The target is the bacterial transcriptional regulator MntR.

Target sequence: MEEKLSKSLEDYLEAILIIKKQKGEVRVKDLMSFFNYKVSSVNQAIKQLKAKELVEHESYGNIKLTEKGKNLAKQVYKKHTLLVEFLSSILQIEQNIAERDACSFEHFIHEETYRKFKKMVKFFNKNTECLKLLQKIIGEEK

Starting antibody Fv, numbered sequentially along each chain: VH: EVQLQQSGPVLVKPGASVKISCKASGYTSPYPYMHWVRQSNGKSLEWIGRIDEILGDTSYKHNFKDKASLTVDKSSSTAYMELHSLTSEDSAVYYCARLQFDYWGQGTTLTVSS VL: QAVVTQESALTTSPGETVTLTCRSSTGAVAGGPQVNWVQEKPDHLFTGLIAGRSYRVPGVPARFSGSLIGDKAALTITGAQTEDEAIYFCALRYGTDYVFGGGTKLTVL

The two are predicted to dock like this:
């Protein structure tokens, strides 16, 4: 059985992946800004991720994902993006709410659930008449 | 300061292909998606497609599926749109924009002329 | 194919409240990620105003607000300024696709 990370540590892995893509490098200050967290909280999280061999950390704030860390970060990111797509595109939930709810769900769904959601999103994306019928029903108020 | 910098204007003949770049700077966003949109002279905006900058997954408007190819550079914050089999009807200003259309590039003028 | 309809032009005066609308040919606008508002100023200067139902993009003046009014999405400018003279587009999402309206030219006299 694979070790499961806490919600907080998974959030850090995902953020490192995103920041790396957008800025080319990741420093402690980037994570502080991304989360609006204190340096002590960020350093504690990085220390735990380093102990789990998920990141490599230089003394002066350069943070790199290991291959294991990158794989886990991508798994969290894929669940996040799929859930956002479902909540926003299929259920028509406002984007900021969909992002917040996806962040809450993504850490707790199992791989089978993820795979079934993925199939359902693909179905509605390919079958626009079915999607329109669903959205008409869920968009009705009162 | 958020900036989306696009490549410069392009003049080509019908049948050619072109590649337009869009480089993001000055921001970190939890929404690593890039949209592509065009505005033809005197017409409204047309959405072309989007790309997930991390996974490379794309979505296209149906009428652009064979016209446009969206990619991202693996090592930088640069997104690309390649346009194929150009005709004079493809002459427009092409924009990149972030997921929520909050920040836009300056536009790339494409002129297709015989 | 869905059609998104906006007023072609509106005129207002400084200090007045003006409301722009965005209608979908497929029925009532649901809000959320289905609605975005964008401003075009001279020389093709595009900036986002409202993302989703009511999220104002950082740096956008508080006089801009987004809402739903009846079956339409609405952009309200409370206390219009002369610099608000621009073209305003809405974008509606349909499945994975987006469709832009034709734009509303706002004149502030």
């Amino acid at each position: 059985m694979e070790e499961k990370l806490s919600k907080s540590l998974e959030d850090y892995l995902e953020a490192i992946l995103i920041i790396k893509k957008q800025k080319g490098e990741v420093r402690v200050k980037d994570l502080m800004s991304f989360f609006n967290y204190k340096v002590s909280s960020v350093n504690q999280a990085i220390k735990q991720l380093k102990a789990k061999e998920l990141v490599e950390h230089e003394s002066y704030g350069n943070i790199k994902l290991t291959e294991k860390g990158k794989n886990l970060a991508k798994q969290v990111y894929k669940k996040h993006t799929l859930l956002v797509e479902f909540l926003s595109s299929i259920l028509q939930i406002e984007q900021n709410i969909a992002e917040r709810d996806a962040c809450s769900f993504e850490h707790f769904i199992h791989e089978e659930t993820y795979r079934k959601f993925k199939k359902m999103v693909k179905f509605f994306n390919k079958n626009t008449e079915c999607l329109k019928l669903l959205q008409k029903i869920i968009g009705e108020e009162k | 300061e958020v900036q989306l910098q696009q490549s410069g204007p392009v003049l080509v003949k019908p049948g050619a292909s072109v590649k337009i770049s869009c480089k993001a700077s000055g921001y970190t966003s939890p929404y690593p998606y890039m949209h592509w949109v065009r505005q033809s002279n005197g017409k409204s905006l047309e959405w072309i497609g989007r790309i997930d900058e991390i996974l490379g997954d794309t979505s296209y408007k149906h009428n652009f599926k064979d016209k446009a190819s969206l990619t991202v550079d693996k090592s930088s914050s640069t997104a690309y749109m390649e346009l194929h089999s150009l005709t004079s009807e493809d002459s427009a200003v092409y924009y990149c924009a972030r997921l929520q259309f909050d920040y836009w590039g300056q536009g790339t003028t494409l002129t297709v002329s015989s | 194919q869905a059609v998104v309809t906006q007023e072609s032009a509106l005129t207002t005066s400084p200090g007045e409240t003006v409301t722009l609308t965005c209608r979908s040919s497929t029925g009532a606008v649901a809000g959320g990620p289905q609605v975005n508002w964008v401003q075009e100023k001279p020389d093709h200067l595009f900036t986002g105003l409202i993302a989703g139902r009511s999220y104002r993009v950082p740096g956008v003046p508080a006089r801009f607000s987004g809402s739903l009014i009846g079956d339409k999405a609405a952009l309200t400018i409370t206390g219009a300024q002369t610099e608000d003279e621009a073209i305003y587009f809405c974008a509606l999402r349909y499945g994975t696709d987006y469709v832009f309206g034709g734009g509303t030219k706002l004149t502030v006299l």

Every structure and every effect on binding described here is a computational prediction, not a measurement.

## Design 1: Heavy-chain 28, 50 and 55

Provided heavy-chain T28R, R50K and L55G are present, the predicted hold on the target loosens greatly. In the parent, the starting Fv, T28 in CDR-H1 rests against target I19 and F34. In CDR-H2, R50 forms a salt bridge with target E85, and L55 lies against target Y77 and K78. Lysine shortens the reach of the charge and glycine removes a hydrophobic side chain, but the mutant cannot be placed reliably, so the cause remains open.

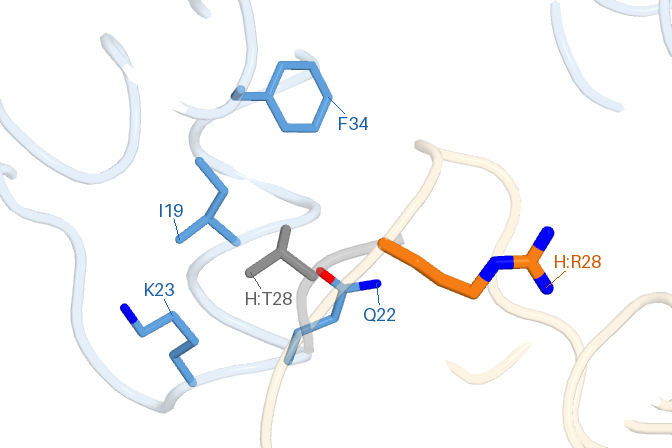
Heavy-chain T28R with target I19, Q22, K23 and F34, showing the old side chain in gray, the new in orange and the target in blue. Only one of the repeated predictions is pictured each time, with dashes for its possible hydrogen bonds; the text counts only contacts that most of the models share.

## Design 2: Heavy-chain 30

Here heavy-chain P30R, in CDR-H1, is examined. Predicted binding is enhanced by it. Proline only grazes target I18 and F34. Arginine lies along those residues and target H80 and C103, and forms salt bridges with target D11, E14 and E106. A long side chain with a positive tip appears well suited to this acidic pocket. This design becomes the parent.

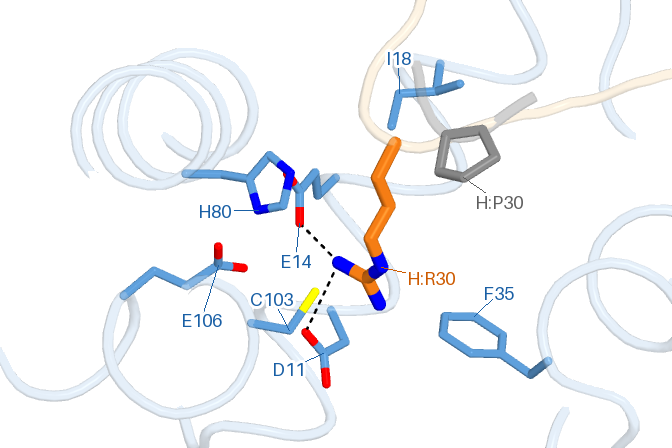
Heavy-chain P30R with target D11, E14, I18, H80, C103 and E106.

## Design 3: Heavy-chain 30, 53 and 99

Predicted affinity after heavy-chain R30Q, E53D and L99V stands below that of the parent. Neutral glutamine gives up the salt bridges and merely brushes target E99. V99 in CDR-H3 loses the leucine's contact with target Q95, while D53 in CDR-H2 gains a backbone hydrogen bond to target K21. The lost charge is a plausible cause, though it is not tested alone.

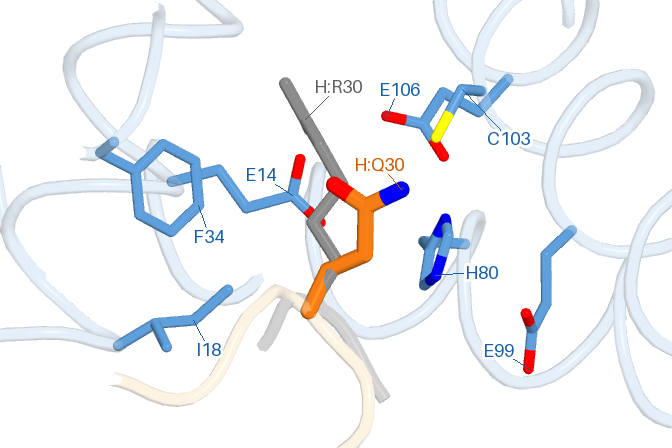
Heavy-chain R30Q with target E14, I18, F34, H80, E99 and E106.

## Design 4: Heavy-chain 30 and 33, light-chain 31

Heavy-chain R30Q and Y33L with light-chain G31R make predicted binding no different to speak of. The salt bridges vanish again, but heavy-chain Q30 and T28 now make backbone hydrogen bonds to target Q22. Heavy-chain L33 loses a faint contact with target T81, and light-chain R31 in CDR-L1 reaches target G139. The new contacts may compensate, so losing the arginine is not always costly. The parent is retained.

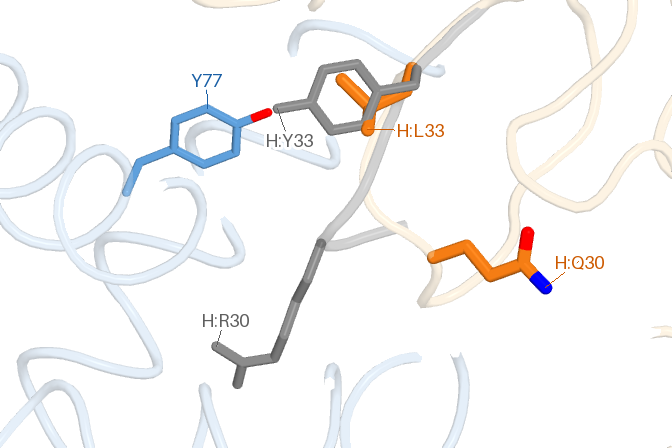
Heavy-chain R30Q and Y33L with target Y77, the old binder overlaid on the new pose.

## Design 5: Heavy-chain 27, 53 and 99

If heavy-chain Y27L, E53M and L99S are engineered into this binder, the target is predicted to find it an essentially unchanged partner. Position 27 in CDR-H1 skims target Q22 either way, and position 53 trades a faint contact with target Q22 for one with K21. S99 loses touch with target Q95, which suggests that the leucine contributes little. The parent stays.

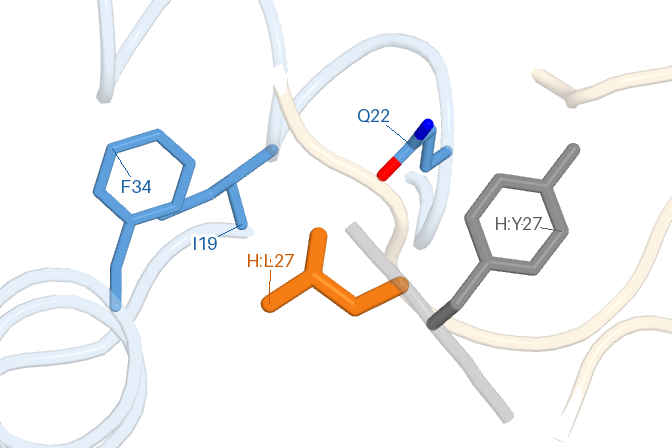
Heavy-chain Y27L with target I19, Q22 and F34.

## Design 6: Heavy-chain 29

Provided heavy-chain S29T is present, the predicted grip on the target holds about steady. Both serine and threonine at this CDR-H1 position make a backbone hydrogen bond to target Q22, which an added methyl group need not disturb. The mutation is not kept.

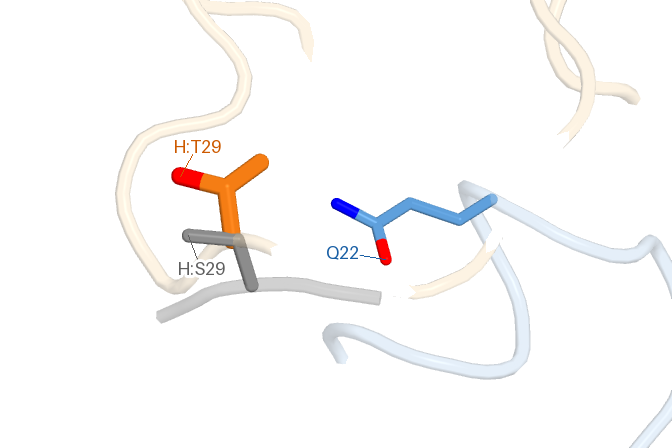
Heavy-chain S29T with target Q22.

## Design 7: Heavy-chain 30 and 55, light-chain 34

Here heavy-chain R30I and L55F are examined with light-chain Q34N. Predicted binding is greatly diminished, and no dependable arrangement of the complex emerges. Isoleucine cannot replace the arginine's salt bridges, and phenylalanine may crowd target Y77 and K78. Asparagine shortens a CDR-L1 side chain that hydrogen-bonds to the backbone of target I93. These effects cannot be separated.

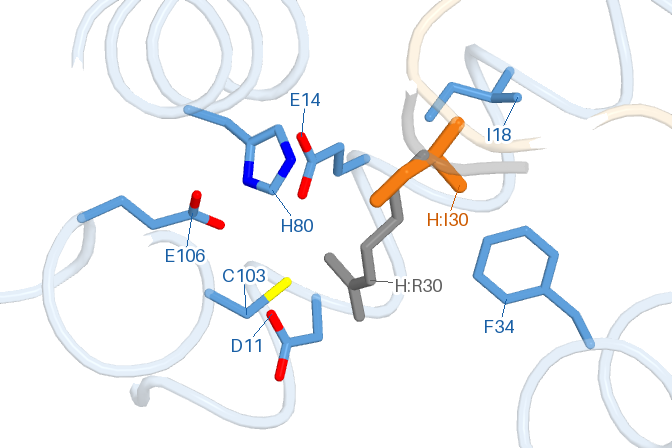
Heavy-chain R30I with target D11, E14, I18, F34, H80 and E106.

## Design 8: Light-chain 34, 54 and 96

Predicted affinity after light-chain Q34N, S54T and T96I stands above that of the parent. N34 keeps the hydrogen bond to the backbone of target I93 and adds bonds to the backbone of target S88 and Q95. T54 in CDR-L2 hydrogen-bonds to target E94, which serine hardly reaches. I96 in CDR-L3 settles against target N125.

Short polar side chains seem to suit the target's Q92–E94 loop and its flanks, although the credit belongs to the set. The result also suggests that Q34N is not the main problem in design 7. All three mutations pass into the new parent.

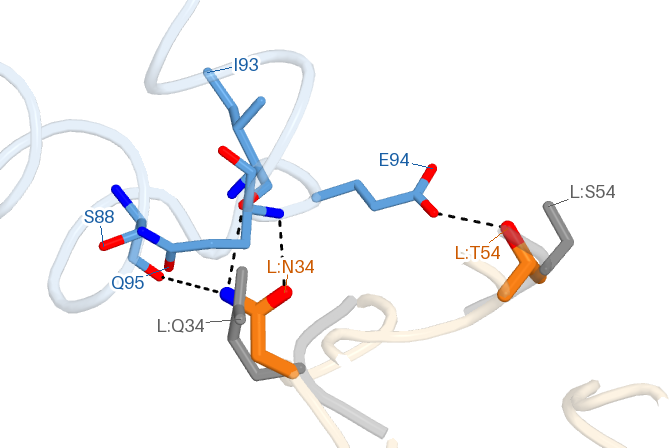
Light-chain Q34N and S54T with target S88, I93, E94 and Q95.

## Design 9: Light-chain 55, 93 and 95

Light-chain Y55G, R93F and G95Y make predicted binding weaker. Glycine removes the CDR-L2 ring that rests on target N96. In CDR-L3, F93 still meets target S89 but cannot form the arginine's salt bridge with target E85, and Y95 gains contact with target K132. Heavy-chain R50 also loses its bridge to E85, and light-chain T54 loses a hydrogen bond to target E94. The added aromatic contact apparently cannot repay these losses.

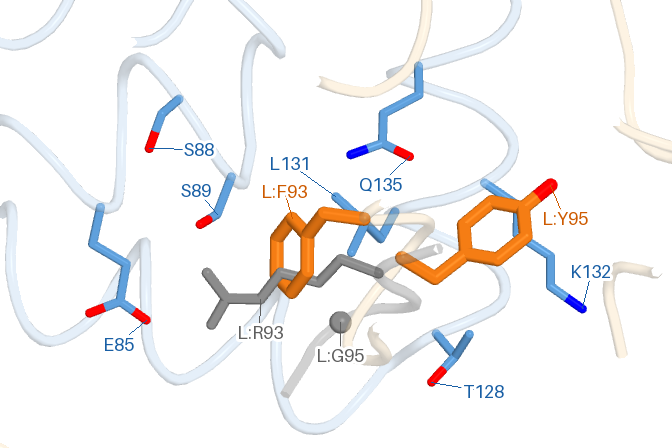
Light-chain G95Y and R93F with target E85, S89, L131 and K132.

## Design 10: Heavy-chain 32 and 53, light-chain 33

If heavy-chain P32N and E53L and light-chain P33G are engineered into this binder, the target is expected to find it a tighter partner. Proline at heavy-chain 32 simply leans on target Y77, whereas asparagine hydrogen-bonds to it. Heavy-chain L53 has less contact with target K21 than glutamate does, and light-chain G33 remains peripheral.

Nearby, heavy-chain Y31 gains contact with target T81 and a hydrogen bond to E85, and heavy-chain L55 reaches target K74. Some hydrogen bonds are lost, including that from light-chain N34 to target S88. Removing the prolines may let CDR-H1 and CDR-L1 settle differently, but no mutation is isolated. This design becomes the parent.

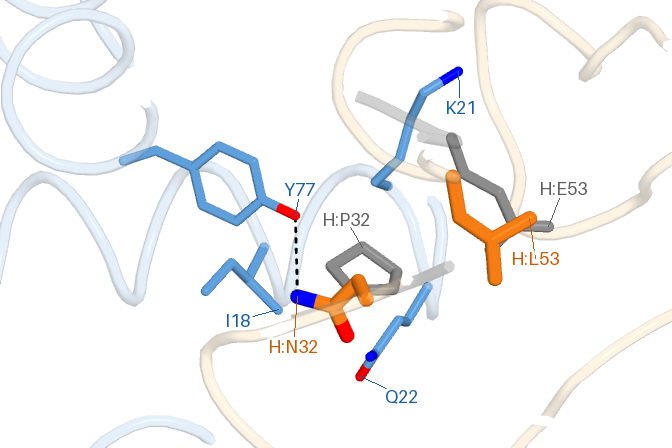
Heavy-chain P32N and E53L with target I18, K21, Q22 and Y77.

## Design 11: Heavy-chain 33 and 53, light-chain 55

Provided heavy-chain Y33N and L53T and light-chain Y55R are present, the predicted hold loosens sharply. Heavy-chain N33 loses the tyrosine's contact with target T81, and neighboring Y31 loses both target T81 and E85. Heavy-chain T53 stays marginal. Light-chain R55 still meets target N96, but the backbone hydrogen bonds from light-chain 54 and 55 to target E94 disappear. Disruption on both chains probably explains the size of the drop.

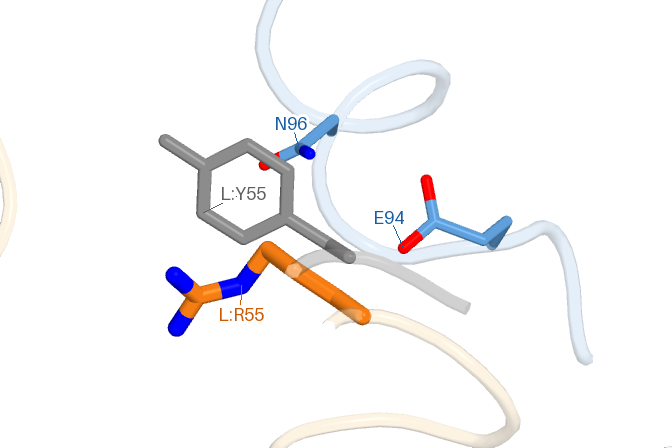
Light-chain Y55R with target E94 and N96.

## Design 12: Heavy-chain 27 and 50, light-chain 95

Here heavy-chain Y27K and R50Y are examined with light-chain G95Y. Predicted binding is much diminished. Light-chain Y95 makes far more contact than glycine, hydrogen-bonding to target E85 and lying against target S89, N125 and L131. However, heavy-chain Y50 loses the salt bridge to E85, and heavy-chain Y31, N32 and Y33 lose their links to target E85, Y77 and T81, respectively. Heavy-chain K27 gives up only a faint contact with target Q22. As in design 9, the new ring does not seem to make up for a lost charge pair and its neighboring contacts.

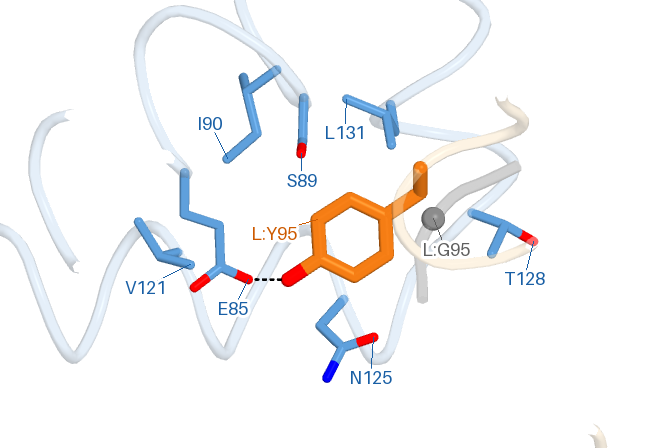
Light-chain G95Y with target E85, S89, N125, T128 and L131.

## Design 13: Heavy-chain 26, 27 and 54

Predicted affinity after heavy-chain G26I, Y27F and I54F stands far below that of the parent. I26 remains marginal, and F27 gains contact with target Q22. In CDR-H2, I54 nestles among target L17, I18, K21 and Y77, but F54 no longer meets L17. Heavy-chain N32 also loses its hydrogen bond to Y77, and heavy-chain L55 loses target K74. The ring may fit this hollow poorly, though replacing glycine could also strain CDR-H1.

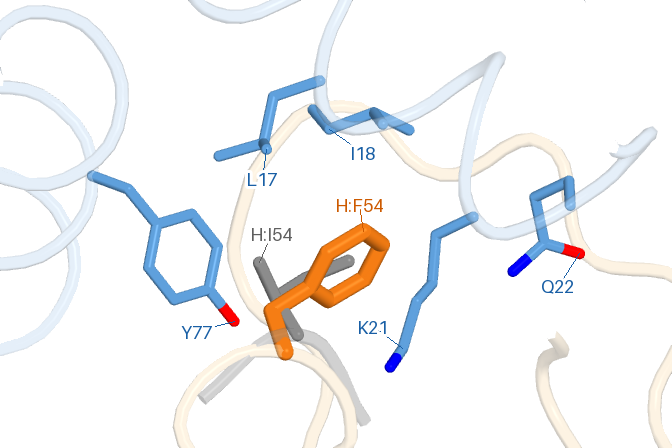
Heavy-chain I54F with target L17, I18, K21, Q22 and Y77.

## Design 14: Heavy-chain 30 and 100, light-chain 33

Heavy-chain R30P and Q100P with light-chain G33N make predicted binding much weaker. Heavy-chain P30 keeps contact with target H80 but forfeits the salt bridges to target D11 and E14, reversing the mutation of design 2. P100 in CDR-H3 loses the glutamine's hydrogen bond to target Q95, and the bond between heavy-chain N32 and target Y77 goes too. Light-chain N33 only brushes target Q92, so the heavy-chain losses are the likelier cause.

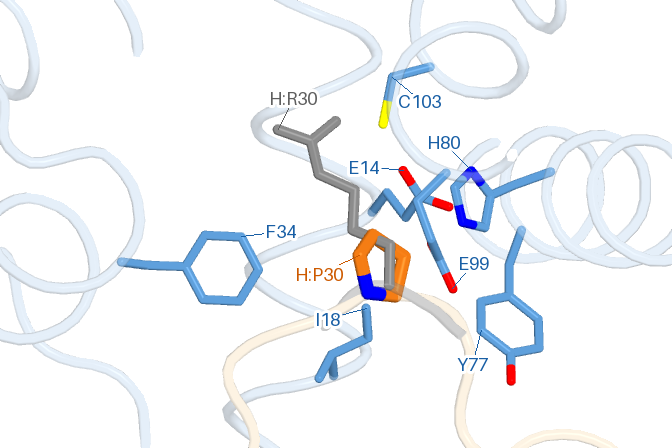
Heavy-chain R30P with target E14, I18, F34, Y77, H80 and C103.

## What MntR asks of a binder

Design 10 is the best overall, with a confidently modelled interface and predicted binding far stronger than at the start. It carries heavy-chain P30R, P32N and E53L, and light-chain P33G, Q34N, S54T and T96I.

Final sequence: VH: EVQLQQSGPVLVKPGASVKISCKASGYTSRYNYMHWVRQSNGKSLEWIGRIDLILGDTSYKHNFKDKASLTVDKSSSTAYMELHSLTSEDSAVYYCARLQFDYWGQGTTLTVSS VL: QAVVTQESALTTSPGETVTLTCRSSTGAVAGGGNVNWVQEKPDHLFTGLIAGRTYRVPGVPARFSGSLIGDKAALTITGAQTEDEAIYFCALRYGIDYVFGGGTKLTVL

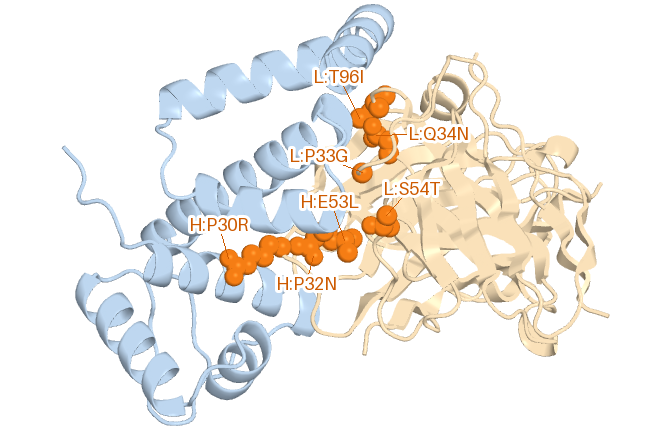
The final complex, with the target in pale blue, the binder in pale orange and side chains that differ from the start as orange spheres.

The predictions favor arginines facing the target's acidic residues: heavy-chain R30 at D11 and E14, heavy-chain R50 and light-chain R93 at E85, and light-chain R53 at E94. Only R30 is supported by a single mutation. Around target L17, I18, Y77 and K78, they favor aliphatic side chains at heavy-chain 54 and 55, and beside target T81, tyrosines at heavy-chain 31 and 33.

Hydrogen bonds complete the modelled interface: heavy-chain N32 and D52 to target Y77, heavy-chain Q100 to target Q95, light-chain T54 and Y55 to target E94, and the heavy-chain framework to target K21. Heavy-chain 27, 29, 53 and 99 tolerate some change. The predictions disfavor proline at heavy-chain 30 and, from combined mutations only, aromatic rings at heavy-chain 54 or 55 and the loss of either arginine at target E85.